# Side-chain changes in a minibinder against a bacterial ATPase

The target was a bacterial ATPase, or possibly one domain of it, with this sequence: MKIAIPTAQGKLAMHFGHCETFTLIDVADQTITTTEEVQAPPHEPGLLPRWLGEKGVSHIIAGGMGQHAQQLFGNQNINVIVGAPAETASELVTRYLAGDLTTGINLCDH

The starting binder was a helical miniprotein of 85 residues: SPDLARMSDEELEEYFLRLALSYYPGREERVRRAFAYALELLRRGRSAEEVLRELVRRFGAGADVYDIYDWLAEMREEIERRRAQ

Here is the predicted structure of the unmutated complex.
Amino acid sequence: MKIAIPTAQGKLAMHFGHCETFTLIDVADQTITTTEEVQAPPHEPGLLPRWLGEKGVSHIIAGGMGQHAQQLFGNQNINVIVGAPAETASELVTRYLAGDLTTGINLCDH
Amino acid sequence: SPDLARMSDEELEEYFLRLALSYYPGREERVRRAFAYALELLRRGRSAEEVLRELVRRFGAGADVYDIYDWLAEMREEIERRRAQ
């Protein structure tokens, strides 16, 4: 699996569309195998899910994301985890894999 | 889908407002207020980051706030592109 984390100043950016980089983490057998930082593309809402999909991303962990944006990721077969706290990419992925990732308020549920 | 490049600035604003209302039909008053507030901040030259921060401060975090911000960012990009032509 490949997990994308929008990153600003070493931590999860609060909005996926305005981050400095994406941290891409490869996971095999419940273990982080590689970590890569890539520069975020220009700010175009429809571009980002396709661009990540073309990189083979299967999951995104985000802070704030609207229903329309989540639908765009879903169209690329990217699983979306919203409401995650402002932690480092490795901390978020480790907690996600352990089933311990606590998500805060994102009012897009239901 | 309508051709955004052929819309006037006012038509773009109405298009994105109607799109926001279609995604959040139970929240019409809130959506209209948030959209208008964000649009006013953009017109006053506030940065994208400032607009999102102020939306969240005034209306709270929520899916509607994030979508409204994203759509207005797309609208602004289109307006800037046409001014360069």
């Amino acid at each position: 699996m490949k997990i994308a984390i929008p990153t600003a100043q070493g931590k999860l950016a609060m909005h996926f569309g305005h981050c400095e980089t994406f941290t891409l983490i490869d996971v095999a057998d419940q273990t982080i195998t590689t970590t890569e930082e890539v520069q975020a593309p220009p700010h175009e809402p429809g571009l980002l899910p396709r661009w990540l999909g073309e990189k083979g991303v299967s999951h995104i962990i985000a802070g704030g994301m609207g229903q329309h944006a989540q639908q765009l990721f879903g169209n690329q077969n990217i699983n979306v985890i919203v409401g995650a706290p402002a932690e480092t990419a490795s901390e978020l992925v480790t907690r996600y894999l352990a089933g311990d990732l606590t998500t805060g308020i994102n009012l897009c549920d239901h | 889908s309508p051709d955004l490049a052929r819309m006037s600035d006012e038509e773009l604003e109405e298009y994105f407002l109607r799109l926001a209302l279609s995604y959040y039909p139970g929240r019409e008053e809130r959506v209209r207020r948030a959209f208008a507030y964000a649009l006013e901040l953009l017109r006053r030259g506030r940065s994208a980051e400032e607009v999102l921060r102020e939306l969240v401060r005034r209306f709270g975090a929520g899916a509607d706030v994030y979508d409204i911000y994203d759509w207005l960012a797309e609208m602004r990009e289109e307006i800037e592109r046409r001014r360069a032509q």

All structures and effects on binding described here were computed rather than measured, and they may be mistaken.

The site on the target comprised a helical stretch from Gln67 to Gln71, the Gly64–Met65–Gly66 loop leading into it, and nearby loops bearing Met14, His15, His18, His43, Pro45 and Asn106 to Cys108. The binder met this histidine-rich surface mainly through its fourth helix, with further contacts from its first and third helices and a loop. Each trial was made on, and compared with, the best design so far, called the template.

Trial 1. R81H left the modelled interface about as good as before. Binder position 81, in the fourth helix, had no steady contact with the target as either arginine or histidine, which probably explained the tolerance. Binder Tyr66 lost its packing against target His15 at no evident cost. The starting design remained the template.

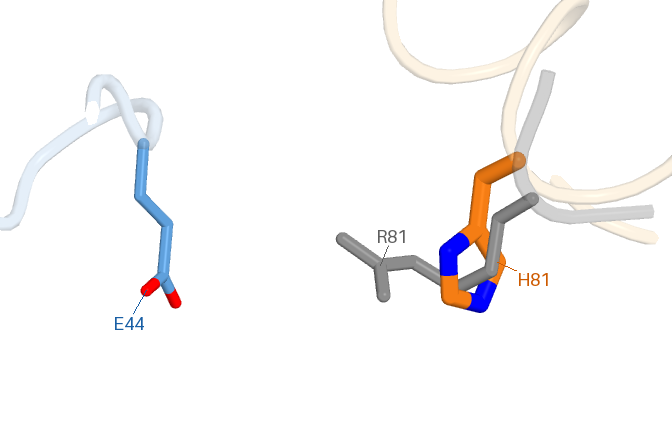
R81H near target Glu44, with the old side chain in gray, the new one in orange and the target in blue. These views use one predicted model apiece and draw its polar contacts as dashes; the text goes by what most predictions agree on, which may be fewer bonds.

Trial 2. With A48Q + D67G, the modelled interface deteriorated severely, and the binder could not be placed reliably. Binder Ala48, in the third helix, had only grazed target His18. Binder Asp67, in the fourth, had packed against target Gly66 and His68 and hydrogen-bonded to the backbone of target Gln67, His68 and Ala69. The first turn of a helix exposes backbone NH groups that suit a carboxylate, and glycine has no side chain to offer them. D67G was thus the likelier cause, and the variant was discarded.

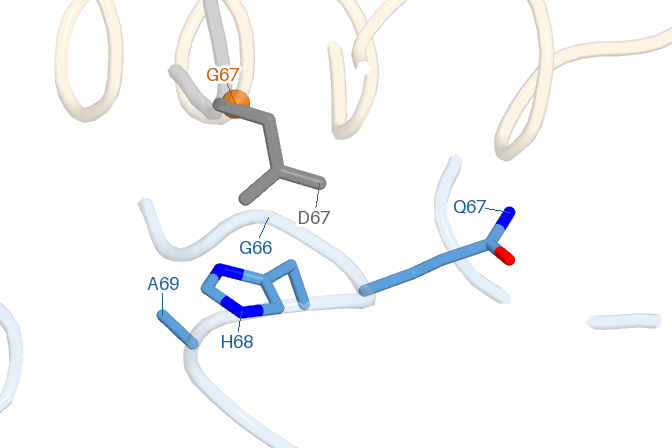
D67G, laid onto the template's pose, beside target Gly66, Gln67, His68 and Ala69.

Trial 3. Y24F + A48P + A63E was expected to give a weaker binder and was not kept. At binder loop position 24, phenylalanine still lay against target Gln67 but lacked tyrosine's hydrogen bond to that residue's backbone. In the fourth helix, binder Ala63 had touched target Gly66 and Cys108, whereas glutamate touched target Gly66 and Gln67 and bonded to Gln70. Binder Pro48 made no steady contact. The lost hydroxyl, the larger charged residue or the proline in a helix could each have been responsible.

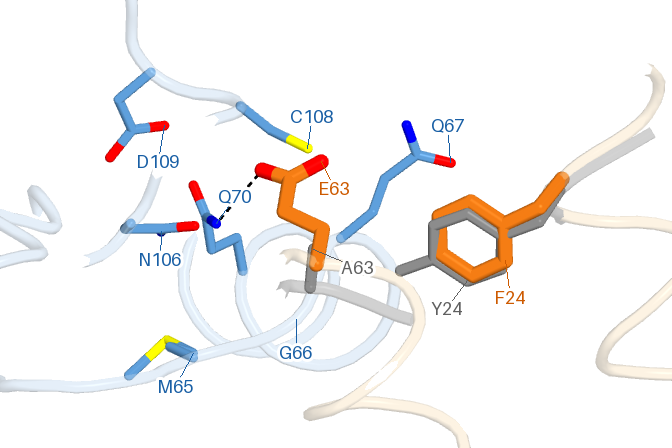
A63E and Y24F, with target residues including Gly66, Gln67, Gln70 and Cys108.

Trial 4. R27G + A48V + D67N was expected to hurt greatly, and it yielded no dependable binding geometry. Binder Arg27, in a loop, and Ala48 had only brushed target Leu107 and His18, respectively, so suspicion again fell on binder position 67. Asparagine resembles aspartate in shape but is neutral, which suggested that the charge mattered at the start of the target helix. The accompanying changes left that unproven, and the template stood.

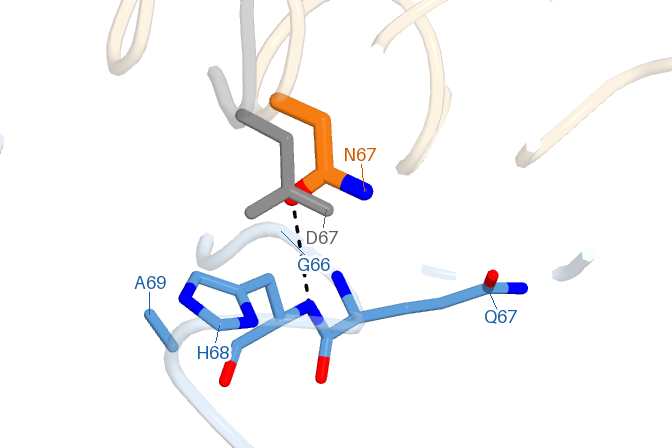
D67N beside the target segment from Gly66 to Ala69.

Trial 5. The modelled interface deteriorated with Y23N + R81E. Binder Tyr23, in the first helix, had rested against target His68 and hydrogen-bonded to target Gln71, and the shorter asparagine did neither. Elsewhere some contacts formed and others vanished, including the bond from binder Tyr24 to the target backbone. Since binder position 81 still made no steady contact, loss of the tyrosine seemed the better explanation. Neither change was retained.

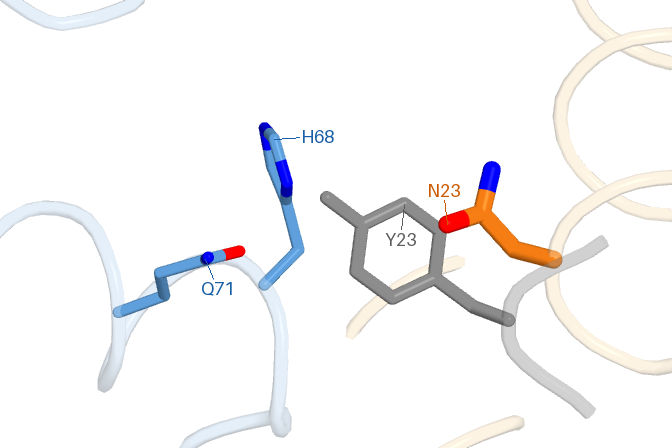
Y23N with target His68 and Gln71.

Trial 6. D67M alone was expected to make a far weaker binder, and no reliable complex emerged. This trial isolated binder Asp67 from the changes that had accompanied it before. Methionine offers a flexible nonpolar surface but cannot reproduce a carboxylate's hydrogen bonds to the target backbone, so those polar contacts were probably central to positioning the binder. The aspartate stayed.

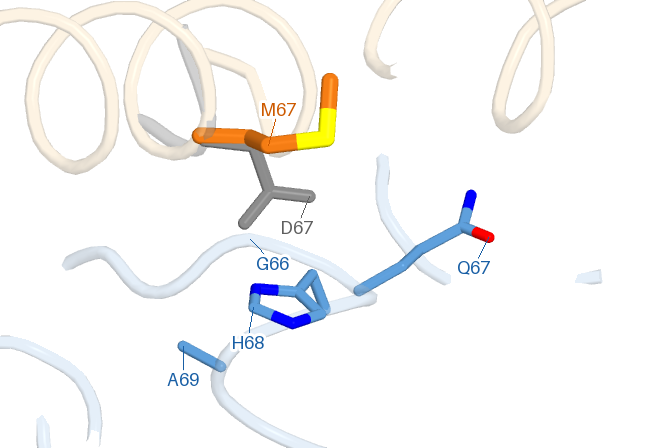
D67M, superimposed on the template's pose, with target Gly66 to Ala69.

Trial 7. D67S + Y69S + D70N caused a large deterioration of the modelled interface, leaving the binder's placement uncertain. Besides shortening and neutralizing binder Asp67, it removed the ring of binder Tyr69, which had lain against target His15 and His18, and the charge of binder Asp70, which had bonded to target His15. With so much of the fourth helix altered, the damage could not be apportioned. The variant was dropped.

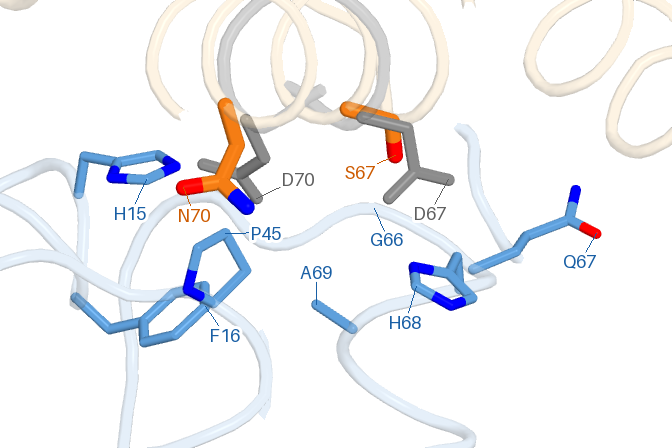
D67S and D70N, laid onto the template's pose, with target residues including His15 and Gly66 to Ala69.

Trial 8. Y23I + D67S was expected to hurt severely and was not adopted. No trustworthy arrangement of the two proteins was found. Isoleucine lacked the ring and hydroxyl with which binder Tyr23 had met target His68 and Gln71. Serine at binder position 67 could in principle form hydrogen bonds, but its short, neutral side chain was probably a poor substitute for aspartate. Both losses may have contributed.

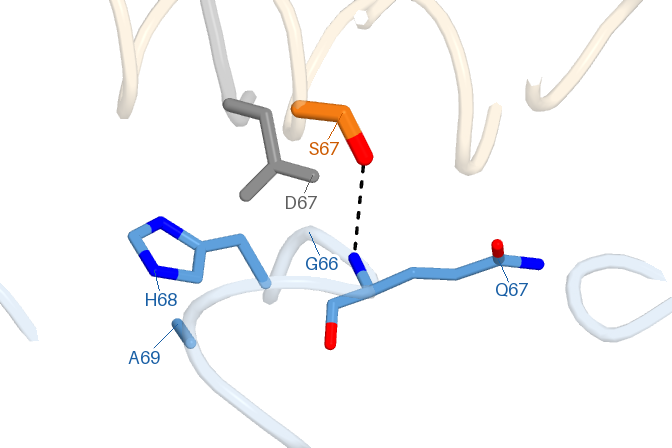
D67S next to target Gly66, Gln67, His68 and Ala69.

Trial 9. A much weaker binder was expected from Y23E + A61W + E74R, which had no well-defined position on the target. Glutamate removed the aromatic surface of binder Tyr23. Tryptophan added bulk in a loop where binder Ala61 had scarcely reached target Leu107. Arginine reversed the charge of binder Glu74, a fourth-helix residue that had packed against target Pro45. Any of these could have been disruptive, and none was kept.

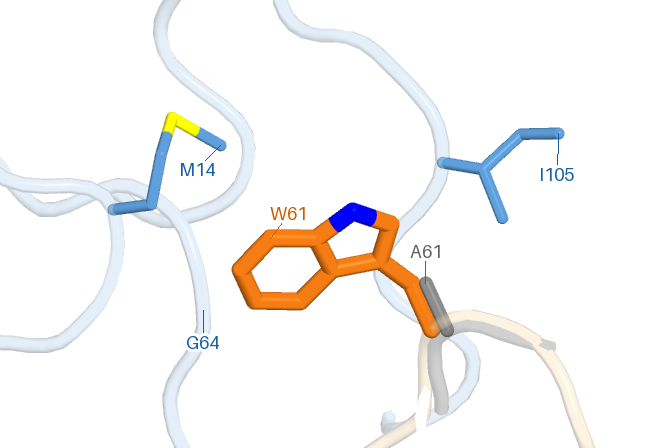
A61W, placed on the template's pose, with target Met14, Gly64 and Ile105.

Trial 10. With Y69F, the modelled interface improved, and the variant became the template. Binder Phe69 kept the packing against target His15 and His18 but gave up tyrosine's hydrogen bond to His18. A hydroxyl must shed water to enter an interface, and this bond may not have repaid that cost. Binder Leu52 and Glu77 also gained packing against target Met14 and His43, respectively, while binder Tyr66 lost it against target His15. The same shifts had accompanied the deterioration in trial 5, so they were no guarantee of improvement.

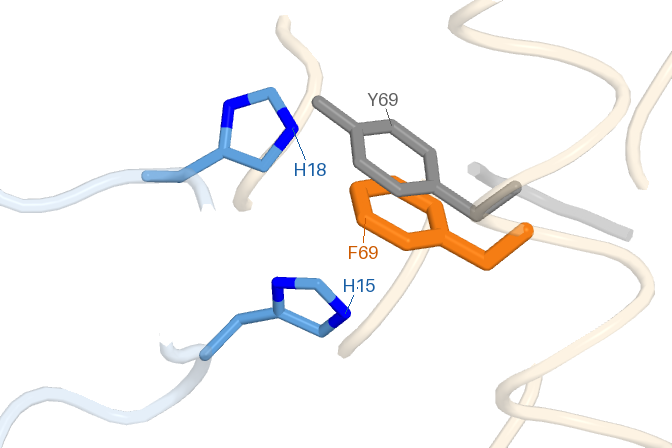
Y69F with target His15 and His18.

Trial 11. A61M + E77R was expected to hurt. In the fourth helix, binder Glu77 had packed against and hydrogen-bonded to target His43. Arginine bonded to that residue's backbone and packed against both it and target Glu44, while binder Met61 only skimmed target Leu107. Binder Tyr66 regained target His15, but binder Ala63 lost target Gly66. The contacts gave no clear reason for the decline, and the template was unchanged.

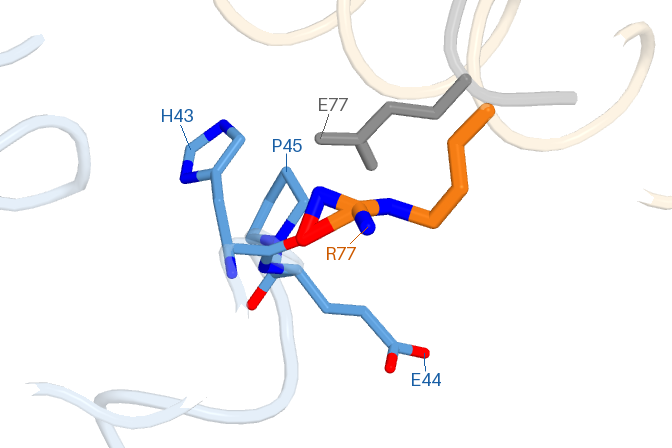
E77R with target His43, Glu44 and Pro45.

Trial 12. E29A + V31I was expected to give a stronger binder, and both changes joined Y69F in the template. These positions lay in the binder's second helix and had no steady target contact before or after. Elsewhere, binder Tyr66 recovered its packing against target His15, binder Tyr24 lost its bond to the target backbone, and binder Asp67 stopped packing against target His68. These shifts did not explain the gain. Alanine's preference for helices or better internal packing by isoleucine may have acted through the binder's own fold.

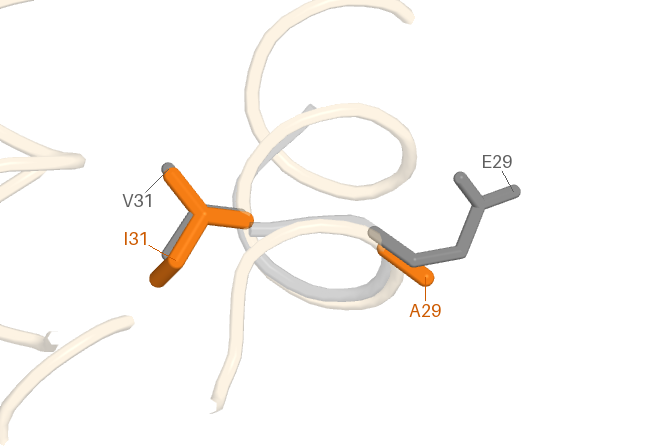
E29A and V31I, with no target residue near enough to be drawn.

Trial 13. Under R27G + A63P + Y66F, the modelled interface deteriorated. Binder Phe66 preserved tyrosine's packing against target His15, Gly64 and Met65. Binder Pro63 touched target Gly66, whereas alanine had touched Cys108, and binder Gly27 lost arginine's glancing contact with the target's C-terminal residues. Binder Tyr23 and Tyr24 regained hydrogen bonds to the target, but this was not enough. Glycine loosens a backbone and proline constrains it, so the cost may have been conformational. The variant was set aside.

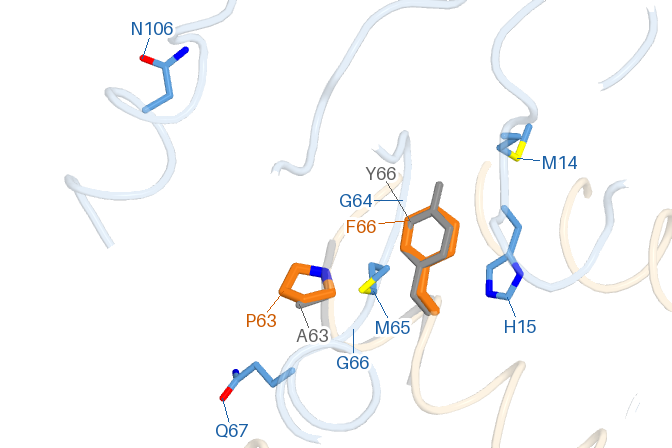
Y66F and A63P, with target residues including His15, Gly64, Met65 and Gly66.

Trial 14. Y24G + A63D + E74R was expected to hurt greatly, and the binder could no longer be located with confidence. Glycine removed the binder ring that had rested on target Gln67, aspartate put a charge where binder Ala63 had met target Cys108, and arginine again reversed the charge near target Pro45. Every replacement of binder Ala63 had now accompanied a decline, suggesting that alanine suited the spot, although none was tested alone. The template stood.

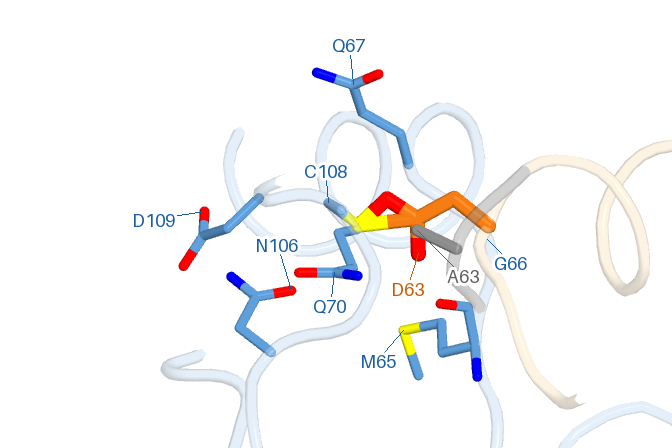
A63D, with target residues including Gly66, Gln67, Asn106 and Cys108.

Trial 15. Y24N + W71F + A73M was expected to help, and all three changes entered the template. Binder Asn24 kept only a light touch on target Gln67. In the fourth helix, binder Phe71 packed against target His68 as tryptophan had, and binder Met73 just reached target His18, where alanine had made no steady contact. Binder Tyr23 gained packing against target Gln67 and a bond to Gln71, binder Val56 met target Met14, and binder Glu74 left target Pro45. Smaller side chains at positions 24 and 71 may have let the binder settle differently, but no single change could be credited.

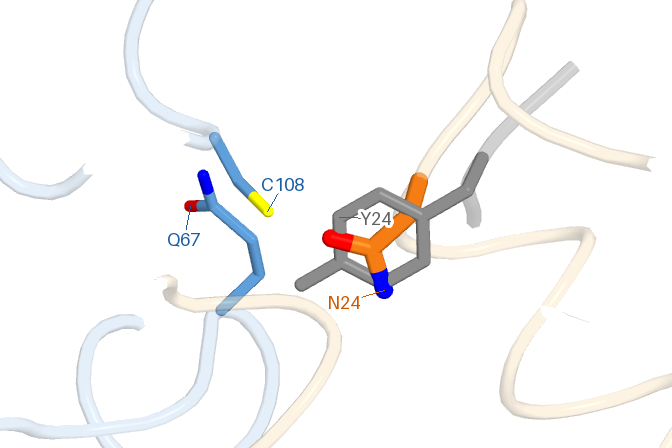
Y24N with target Gln67 and Cys108.

Trial 16. D70H made the modelled interface deteriorate sharply, with no reliable bound arrangement, and was rejected. Binder Asp70 had hydrogen-bonded to target His15. A compact carboxylate is a good partner for an imidazole NH, and a second histidine probably lost that pairing or crowded the space. Because the change was made alone, the sensitivity could be assigned to this position.

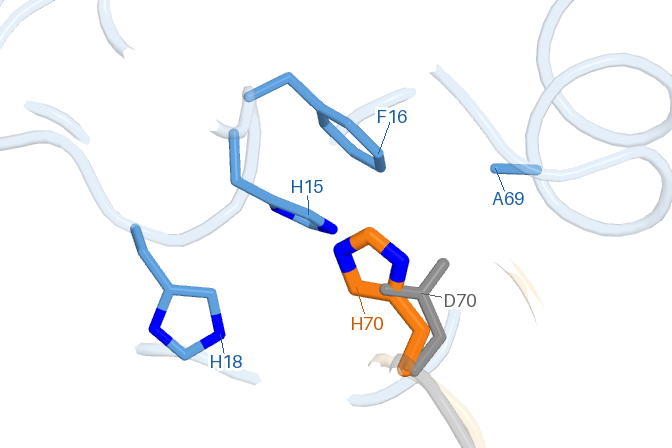
D70H, laid onto the template's pose, with target His15, Phe16, His18 and Ala69.

The best design was the template from trial 15, which carried Y24N + E29A + V31I + Y69F + W71F + A73M. Its interface was modelled with confidence, and it was expected to be a far stronger binder than the starting design.

Final sequence: SPDLARMSDEELEEYFLRLALSYNPGREARIRRAFAYALELLRRGRSAEEVLRELVRRFGAGADVYDIFDFLMEMREEIERRRAQ

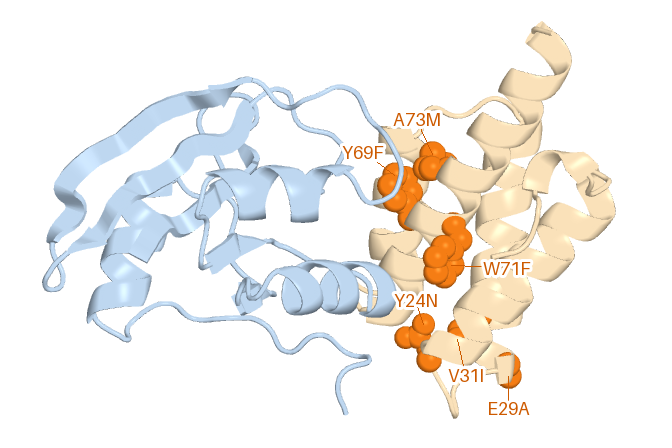
The final complex, with the target in pale blue, the binder in pale orange and the side chains that differ from the start as orange spheres.

Against this target, the predictions favored two aspartates on the binder's fourth helix: Asp67 facing the backbone at the start of the target helix, and Asp70 facing target His15. Around them they favored aromatic residues, with binder Tyr23 against target Gln67, His68 and Gln71, binder Tyr66 against target His15, Gly64 and Met65, and binder Phe71 against target His68. At binder position 69, beside target His15 and His18, phenylalanine was preferred to tyrosine. In the best model, binder Leu52, Arg53 and Val56 covered target Met14, the small binder Ala63 lay against target Gly66, and binder Arg27 and Glu77 bonded to the target's Leu107 backbone and His43, respectively.

The predictions weighed most clearly against replacing either aspartate. On weaker evidence, drawn only from combined changes, they also disfavored removing binder Tyr23, placing a charge or proline at position 63, and introducing glycine at 27 or arginine at 74 or 77.